Target, a DUF4333 domain-containing protein from Nocardioides: MAFNLRGGLLRNLIGIGVAIAIGLGWWGFSTFKEKADAPDVGECVTVSGTTTDADVEEAECGGDDVLYKVTADDGDCDLESEVNYTVEVNGSDAVDLCLFWEVEPGDCIKEGTTSDEKVDCATNKGTTVAKVVSVEDSADAKCASKQEFAFANKKRDVTVCITPNV

Starting nanobody, numbered sequentially along the chain: QVQLVESGGGLVQAGGSLRLSCAASGSILSIRSMGWYRQAPGKQREVVATSGFAGMIYYADSVKGRFTISRDNDKNTVDLQMNNLKPEDTADYYCRALIRREVLELPEYWGQGTQVTVSS

Backbone model:
Amino acid sequence: MAFNLRGGLLRNLIGIGVAIAIGLGWWGFSTFKEKADAPDVGECVTVSGTTTDADVEEAECGGDDVLYKVTADDGDCDLESEVNYTVEVNGSDAVDLCLFWEVEPGDCIKEGTTSDEKVDCATNKGTTVAKVVSVEDSADAKCASKQEFAFANKKRDVTVCITPNV
Amino acid sequence: QVQLVESGGGLVQAGGSLRLSCAASGSILSIRSMGWYRQAPGKQREVVATSGFAGMIYYADSVKGRFTISRDNDKNTVDLQMNNLKPEDTADYYCRALIRREVLELPEYWGQGTQVTVSS
Repeated sequence: MAFNLRGGLLRNLIGIGVAIAIGLGWWGFSTFKEKADAPDVGECVTVSGTTTDADVEEAECGGDDVLYKVTADDGDCDLESEVNYTVEVNGSDAVDLCLFWEVEPGDCIKEGTTSDEKVDCATNKGTTVAKVVSVEDSADAKCASKQEFAFANKKRDVTVCITPNV
Repeated sequence: QVQLVESGGGLVQAGGSLRLSCAASGSILSIRSMGWYRQAPGKQREVVATSGFAGMIYYADSVKGRFTISRDNDKNTVDLQMNNLKPEDTADYYCRALIRREVLELPEYWGQGTQVTVSS
């Protein structure tokens, strides 16, 4: 692009436009790239890293270490049951995901401080490991027996019934 | 800032009872889990009883039938009723909680502990 504009007004307009486009392009490109690379609602993901430096990566649902599915991308998460994952670019949330368990009866989940972890039931016994008994399509579902506990997600209208893996 | 404060420890004769209480205070959005752990001199810290996510309750085999955990989410407390105490229950008892202060994190908090001594 060659522009040899002379004159104060045209030069100022082009200069302002270029500066705005460069500034907005860099910030807009960075935010767009992070949002485009993020998992979509309905995709399964792995969560790794630390409480302050967590990574979320797309993964095939049902995998041995794949526990979470993206339930929302607007950050309006269920505070009791969902994990919120955010990526900030220049003070703005480029990614703002809600994650919830994507599990089947027989899965075992170990309680974590950043996120929970799908684990092998046979080798992971104890107070911090839950075994999935059923998945119910209502947040108000009652679990079938007194041994079971309801892990409900009110925003997504689902209950996972669990027992200690002992 | 969140604090866990234990109370109720002391000296008791074998066969007696004690009730431990742990109160969480400070800036709390929610409490995912609370529980009791213990450490006897020269031993590793071990779980006693927990009220985990979804209120899932667990007891160590050594305390089943003798200890009862109870949780009050309105008061942010967890209590441990200890009955038929034995000398091997002698330990420092610690409260542990996973407490959400912010949407992203569930940091772990520990109390300073309360001593339980069971004399024979």

All structures and binding outcomes here are computed predictions, not laboratory measurements.

## Design 1: A54G, Y58F

With A54G and Y58F in CDR2, predicted binding is stronger. A54 rests on target F151, which glycine only grazes, while F58 keeps tyrosine's contacts with target T127 and V166. Nearby, binder F53 gains target D116 and F151, and binder R96 forms a salt bridge with target E111. Removing the methyl group may let F53 settle in. This design becomes the incumbent, the best so far.

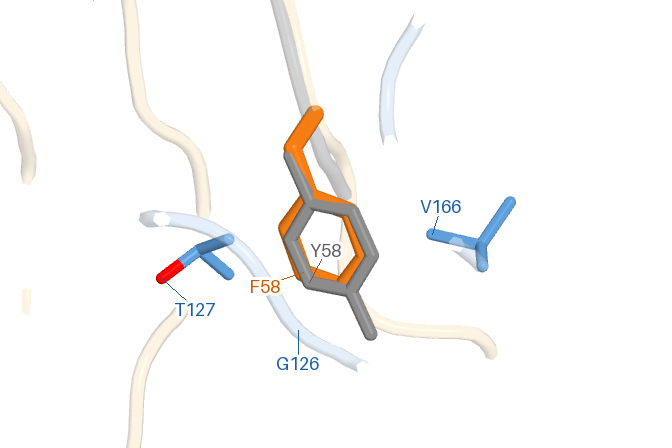
Y58F beside target G126, T127 and V166, with the old side chain gray, the new one orange and target residues blue. Dashes in these pictures mark polar contacts in a single prediction; the text follows the consensus of the predictions, so the two can differ.

## Design 2: R32F, L98I, R100K

R32F in CDR1, with L98I and R100K in CDR3, makes predicted binding much weaker. In the incumbent, R32 pairs with target D116, L98 lies against target E111, and R100 hydrogen-bonds to the backbone of target L79. Phenylalanine cannot form a salt bridge, a plausible cost, but the variant has no reliable pose to examine.

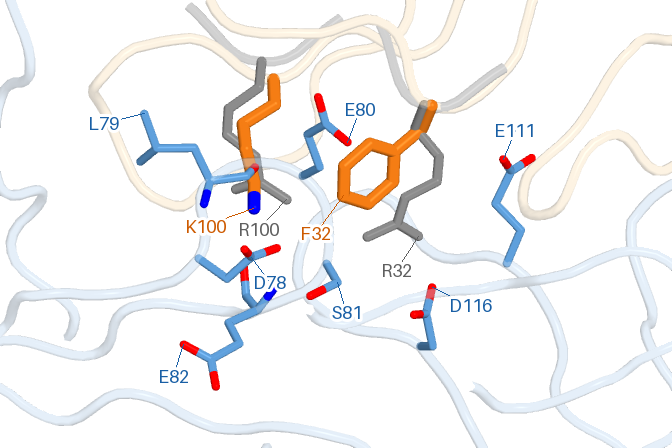
R32F and R100K, overlaid on the incumbent's pose, near target L79 and D116.

## Design 3: T50H, L104I, E108L

Predicted binding is much stronger with T50H in CDR2 and L104I and E108L in CDR3. T50 only brushes target T127, whereas the larger histidine sits against T128. I104 turns a glancing contact with target N84 into firm packing. Position 108 hardly meets target T113 either way, but shedding its negative charge may suit this acidic target. Binder F53 also gains target I109 and K110, although binder L106 loses a backbone hydrogen bond to T113. All three replacements enter the incumbent.

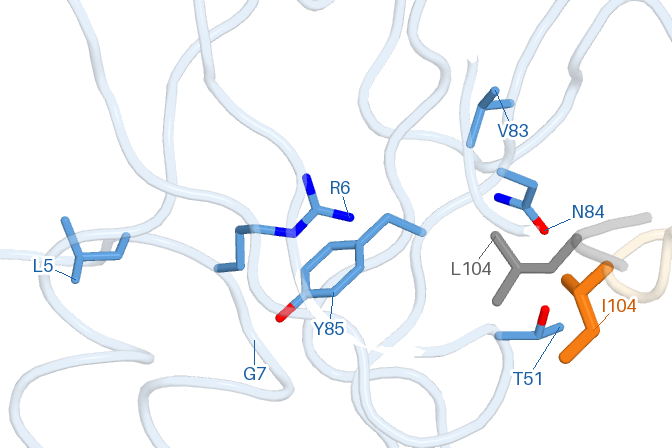
L104I near target T51, V83 and N84.

## Design 4: H50T, F58Y

Restoring two original CDR2 residues, through H50T and F58Y, leaves predicted binding much weaker. Threonine gives up histidine's contact with target T128. Where F58 lies along target G126, T127 and T128, tyrosine meets T127 and V166, and binder F53 loses target I109 and K110. H50 and F58 may together seat the nanobody against this loop.

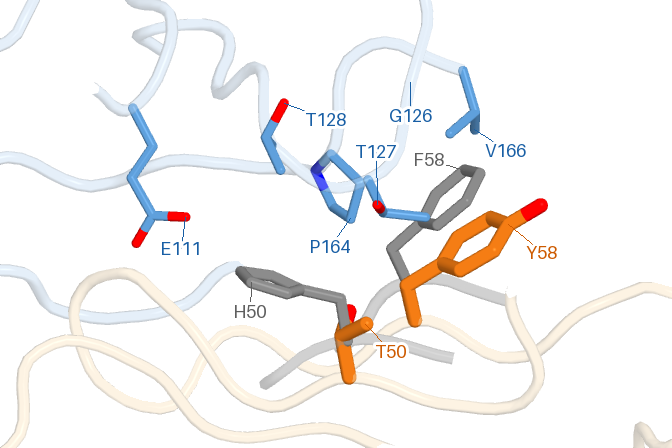
H50T and F58Y beside target G126, T127, T128 and V166.

## Design 5: G52H, F58N

The CDR2 pair G52H and F58N gives much weaker predicted binding. G52 lies just within reach of target E111, perhaps with no room for a ring, and asparagine lacks the broad face that F58 offers target G126 to T128. Both explanations are tentative, since no dependable pose emerges.

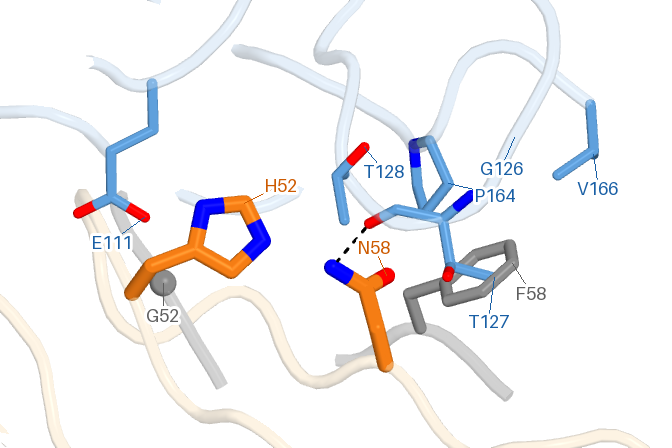
G52H and F58N near target E111, G126, T127 and T128.

## Design 6: S33I, R96N

Binding is predicted to be much weaker with S33I in CDR1 and R96N in CDR3. Both original residues engage target E111, serine by a hydrogen bond and arginine by a salt bridge. Isoleucine has no side-chain donor and asparagine no charge, so the carboxylate probably loses support, though the variant's placement is uncertain.

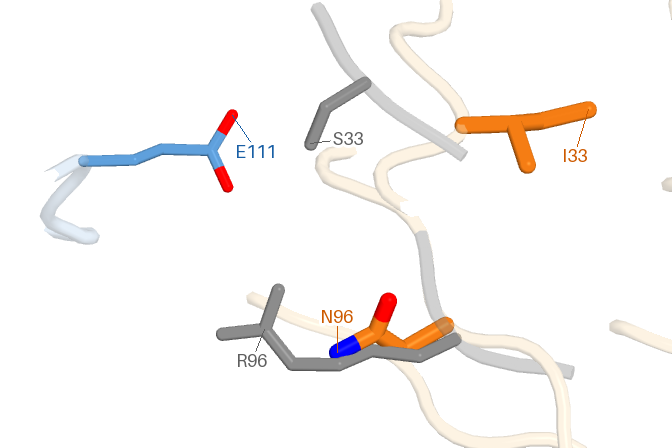
S33I and R96N, superimposed on the incumbent's pose, around target E111.

## Design 7: G54A, F58Y

G54A and F58Y undo the first design's CDR2 replacements, and predicted binding is much weaker. An added methyl might crowd target F149 to F151, and an added hydroxyl might disturb the fit along target G126 to T128. With no trustworthy pose, contacts cannot explain why such small additions cost so much.

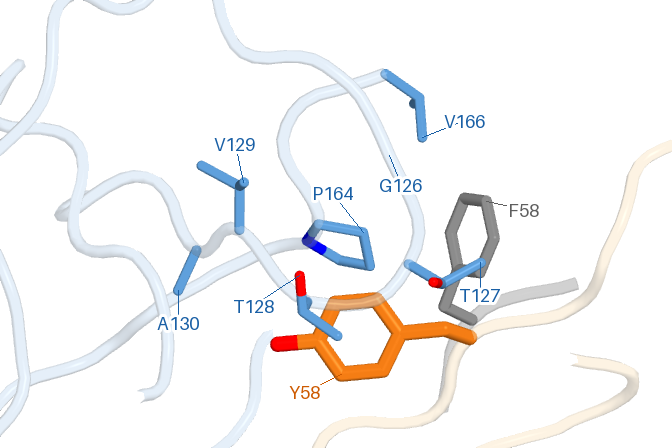
F58Y near target G126, T127, T128 and V166.

## Design 8: S30I, F58T

Combining S30I in CDR1 with F58T in CDR2 yields weaker predicted binding. Isoleucine reaches target L79 and E80, where serine has no stable contact. T58 hydrogen-bonds to the backbone of target T127 and meets P164, but gives up G126 and T128, while binder I104 leaves target N84. The new contacts apparently do not repay the lost packing.

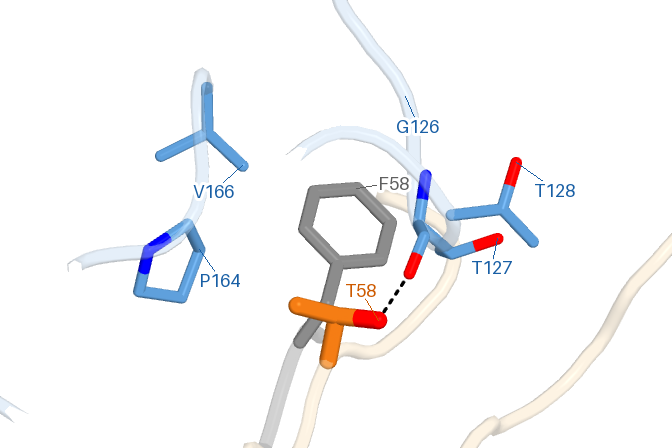
F58T beside target G126, T127, T128 and P164.

## Design 9: F53P, G54W

For F53P and G54W in CDR2, predicted binding is much weaker. F53 fills a largely hydrophobic pocket formed by target W101, I109, A130, F151 and I162, bordered by K110, E111 and D116. W54 takes over these contacts and hydrogen-bonds to D116, leaving proline against target E111 and T128. However, the pose shifts and binder S33 loses its bond to E111. Filling the pocket from the neighbouring position seems to misalign the rest.

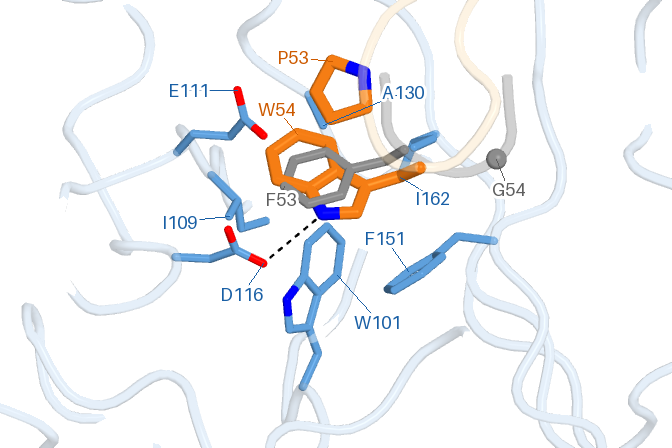
F53P and G54W among target W101, I109, A130, F151 and I162.

## Design 10: R32E, L98N

Much weaker predicted binding follows R32E in CDR1 and L98N in CDR3. Glutamate trades the salt bridge with target D116 for a negative charge near both D116 and E111, where repulsion is likely. N98 only skims target E111 and T113, against which leucine packs. The nanobody shifts, and binder R96 loses its salt bridge to E111.

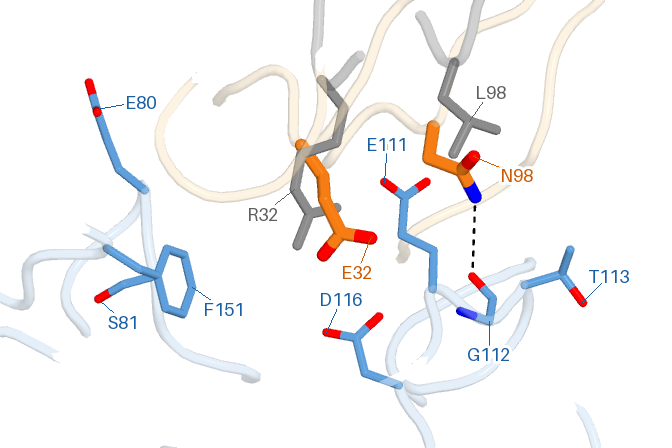
R32E and L98N near target E111, T113 and D116.

## Design 11: S33N, G54D, F58E

S33N in CDR1, together with G54D and F58E in CDR2, leads to much weaker predicted binding. Asparagine may not reproduce serine's bond to target E111, aspartate puts charge beside target F149 and F151, and glutamate removes the ring from target G126 to T128. These remain guesses, as the complex cannot be modelled with confidence.

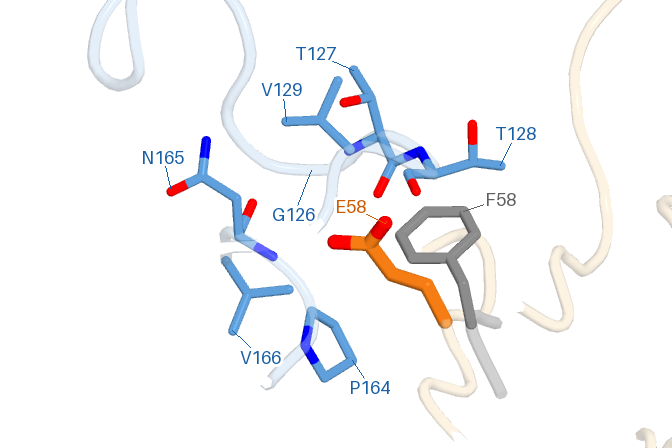
F58E, overlaid on the incumbent's pose, near target G126, T127 and T128.

## Design 12: L98R, P107D

With L98R and P107D in CDR3, predicted binding is stronger. Leucine simply rests against target E111 and T113. Arginine forms salt bridges with target E111 and D116 and hydrogen-bonds to the backbone of G112 and T113, matching the loop's charge and polarity. Binder R32 leaves D116 for target L79 to S81. D107 only grazes target T51 and T113, where proline has no lasting contact, so R98 is the likelier contributor. Both replacements join the incumbent.

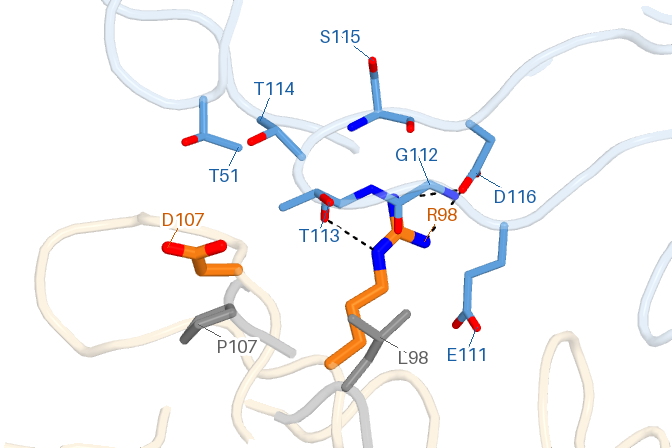
L98R and P107D near target T51, E111, G112, T113 and D116.

## Design 13: H50T, F58Y

On the new incumbent, H50T and F58Y in CDR2 again make predicted binding much weaker. H50 now hydrogen-bonds to target E111 as well as touching T128, and threonine does neither. Tyrosine again misses target G126 and T128, and binder R96 loses its bridge to E111. R98 evidently cannot make up for these losses.

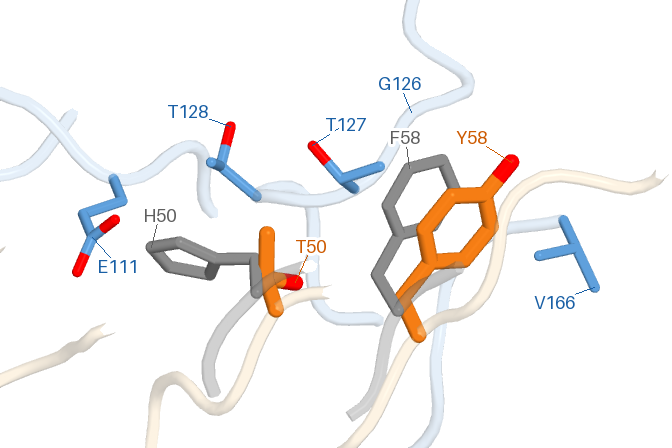
H50T and F58Y near target E111, G126, T127 and T128.

## Design 14: R98K, R100S

Predicted binding is weaker with R98K and R100S in CDR3. Lysine keeps the bridge to target D116 and the bond to the G112 backbone, but loses those to E111 and T113, perhaps because its single amine spans less than arginine's guanidinium. Serine gives up R100's contacts with target D78 and L79, and binder R96 no longer pairs with E111.

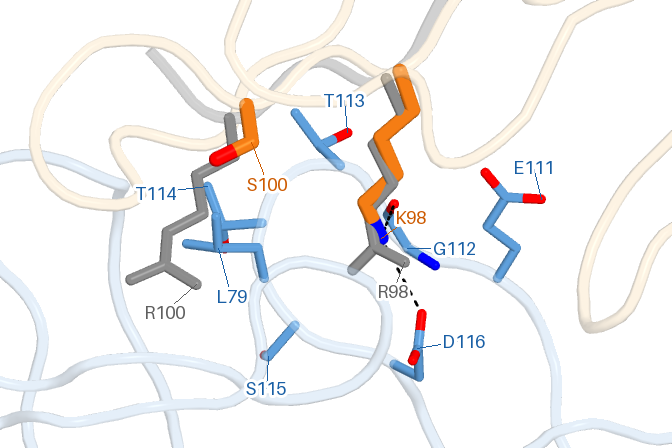
R98K and R100S near target L79, E111, G112, T113 and D116.

## Design 15: R32M, M56Y

R32M in CDR1 and M56Y in CDR2 result in weaker predicted binding. M32 still lies against target E80 and S81 but lacks arginine's hydrogen bonds to the backbone of L79 and E82. Y56 retains methionine's contacts with target A130, F149 and I162 to P164, adding a bond to the V129 backbone. The lost arginine is a plausible cause, though the two effects cannot be separated.

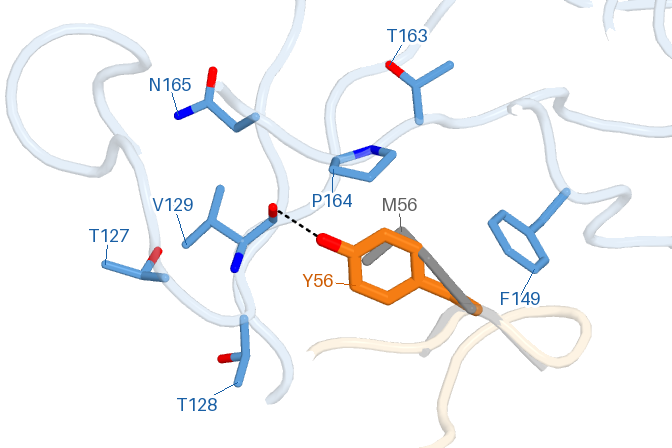
M56Y near target V129, F149, T163 and P164.

## What this target wants

Design 12 is the best overall, with a confidently modelled interface and much stronger predicted binding than the starting nanobody. It carries T50H, A54G, Y58F, L98R, L104I, P107D and E108L.

Final sequence: QVQLVESGGGLVQAGGSLRLSCAASGSILSIRSMGWYRQAPGKQREVVAHSGFGGMIFYADSVKGRFTISRDNDKNTVDLQMNNLKPEDTADYYCRARIRREVIELDLYWGQGTQVTVSS

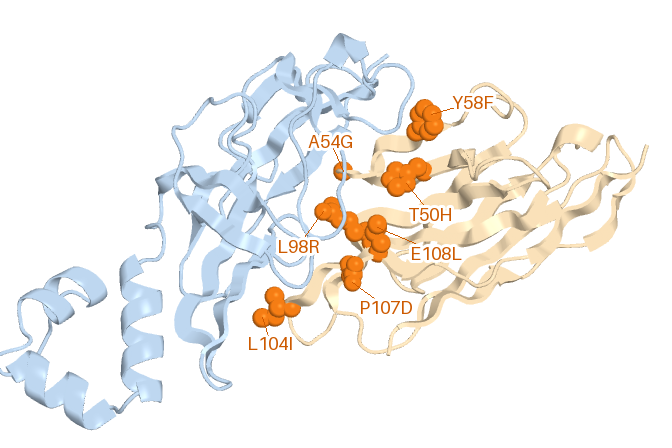
The final complex, with the target pale blue, the binder pale orange and side chains that differ from the start as orange spheres.

Because replacements always come in groups, individual preferences are inferences. The predictions favor a hydrophobic CDR2: F53 in the target's W101 and F151 pocket, M56 against target F149 and I162, and F58 along target G126 to T128. They also favor keeping binder positions 52 and 54 as glycine.

Around the target's acidic E111 and D116, they favor positive charges and hydrogen-bond donors: binder R96 and R98, supported by S33 and H50. Binder R32 and R100 supply donors to the target backbone between D78 and E82, while I104 adds nonpolar packing on target N84.

The predictions disfavor negative charge near E111 and D116, giving up these arginines, moving the pocket-filling ring from position 53, and tyrosine or smaller polar side chains at position 58.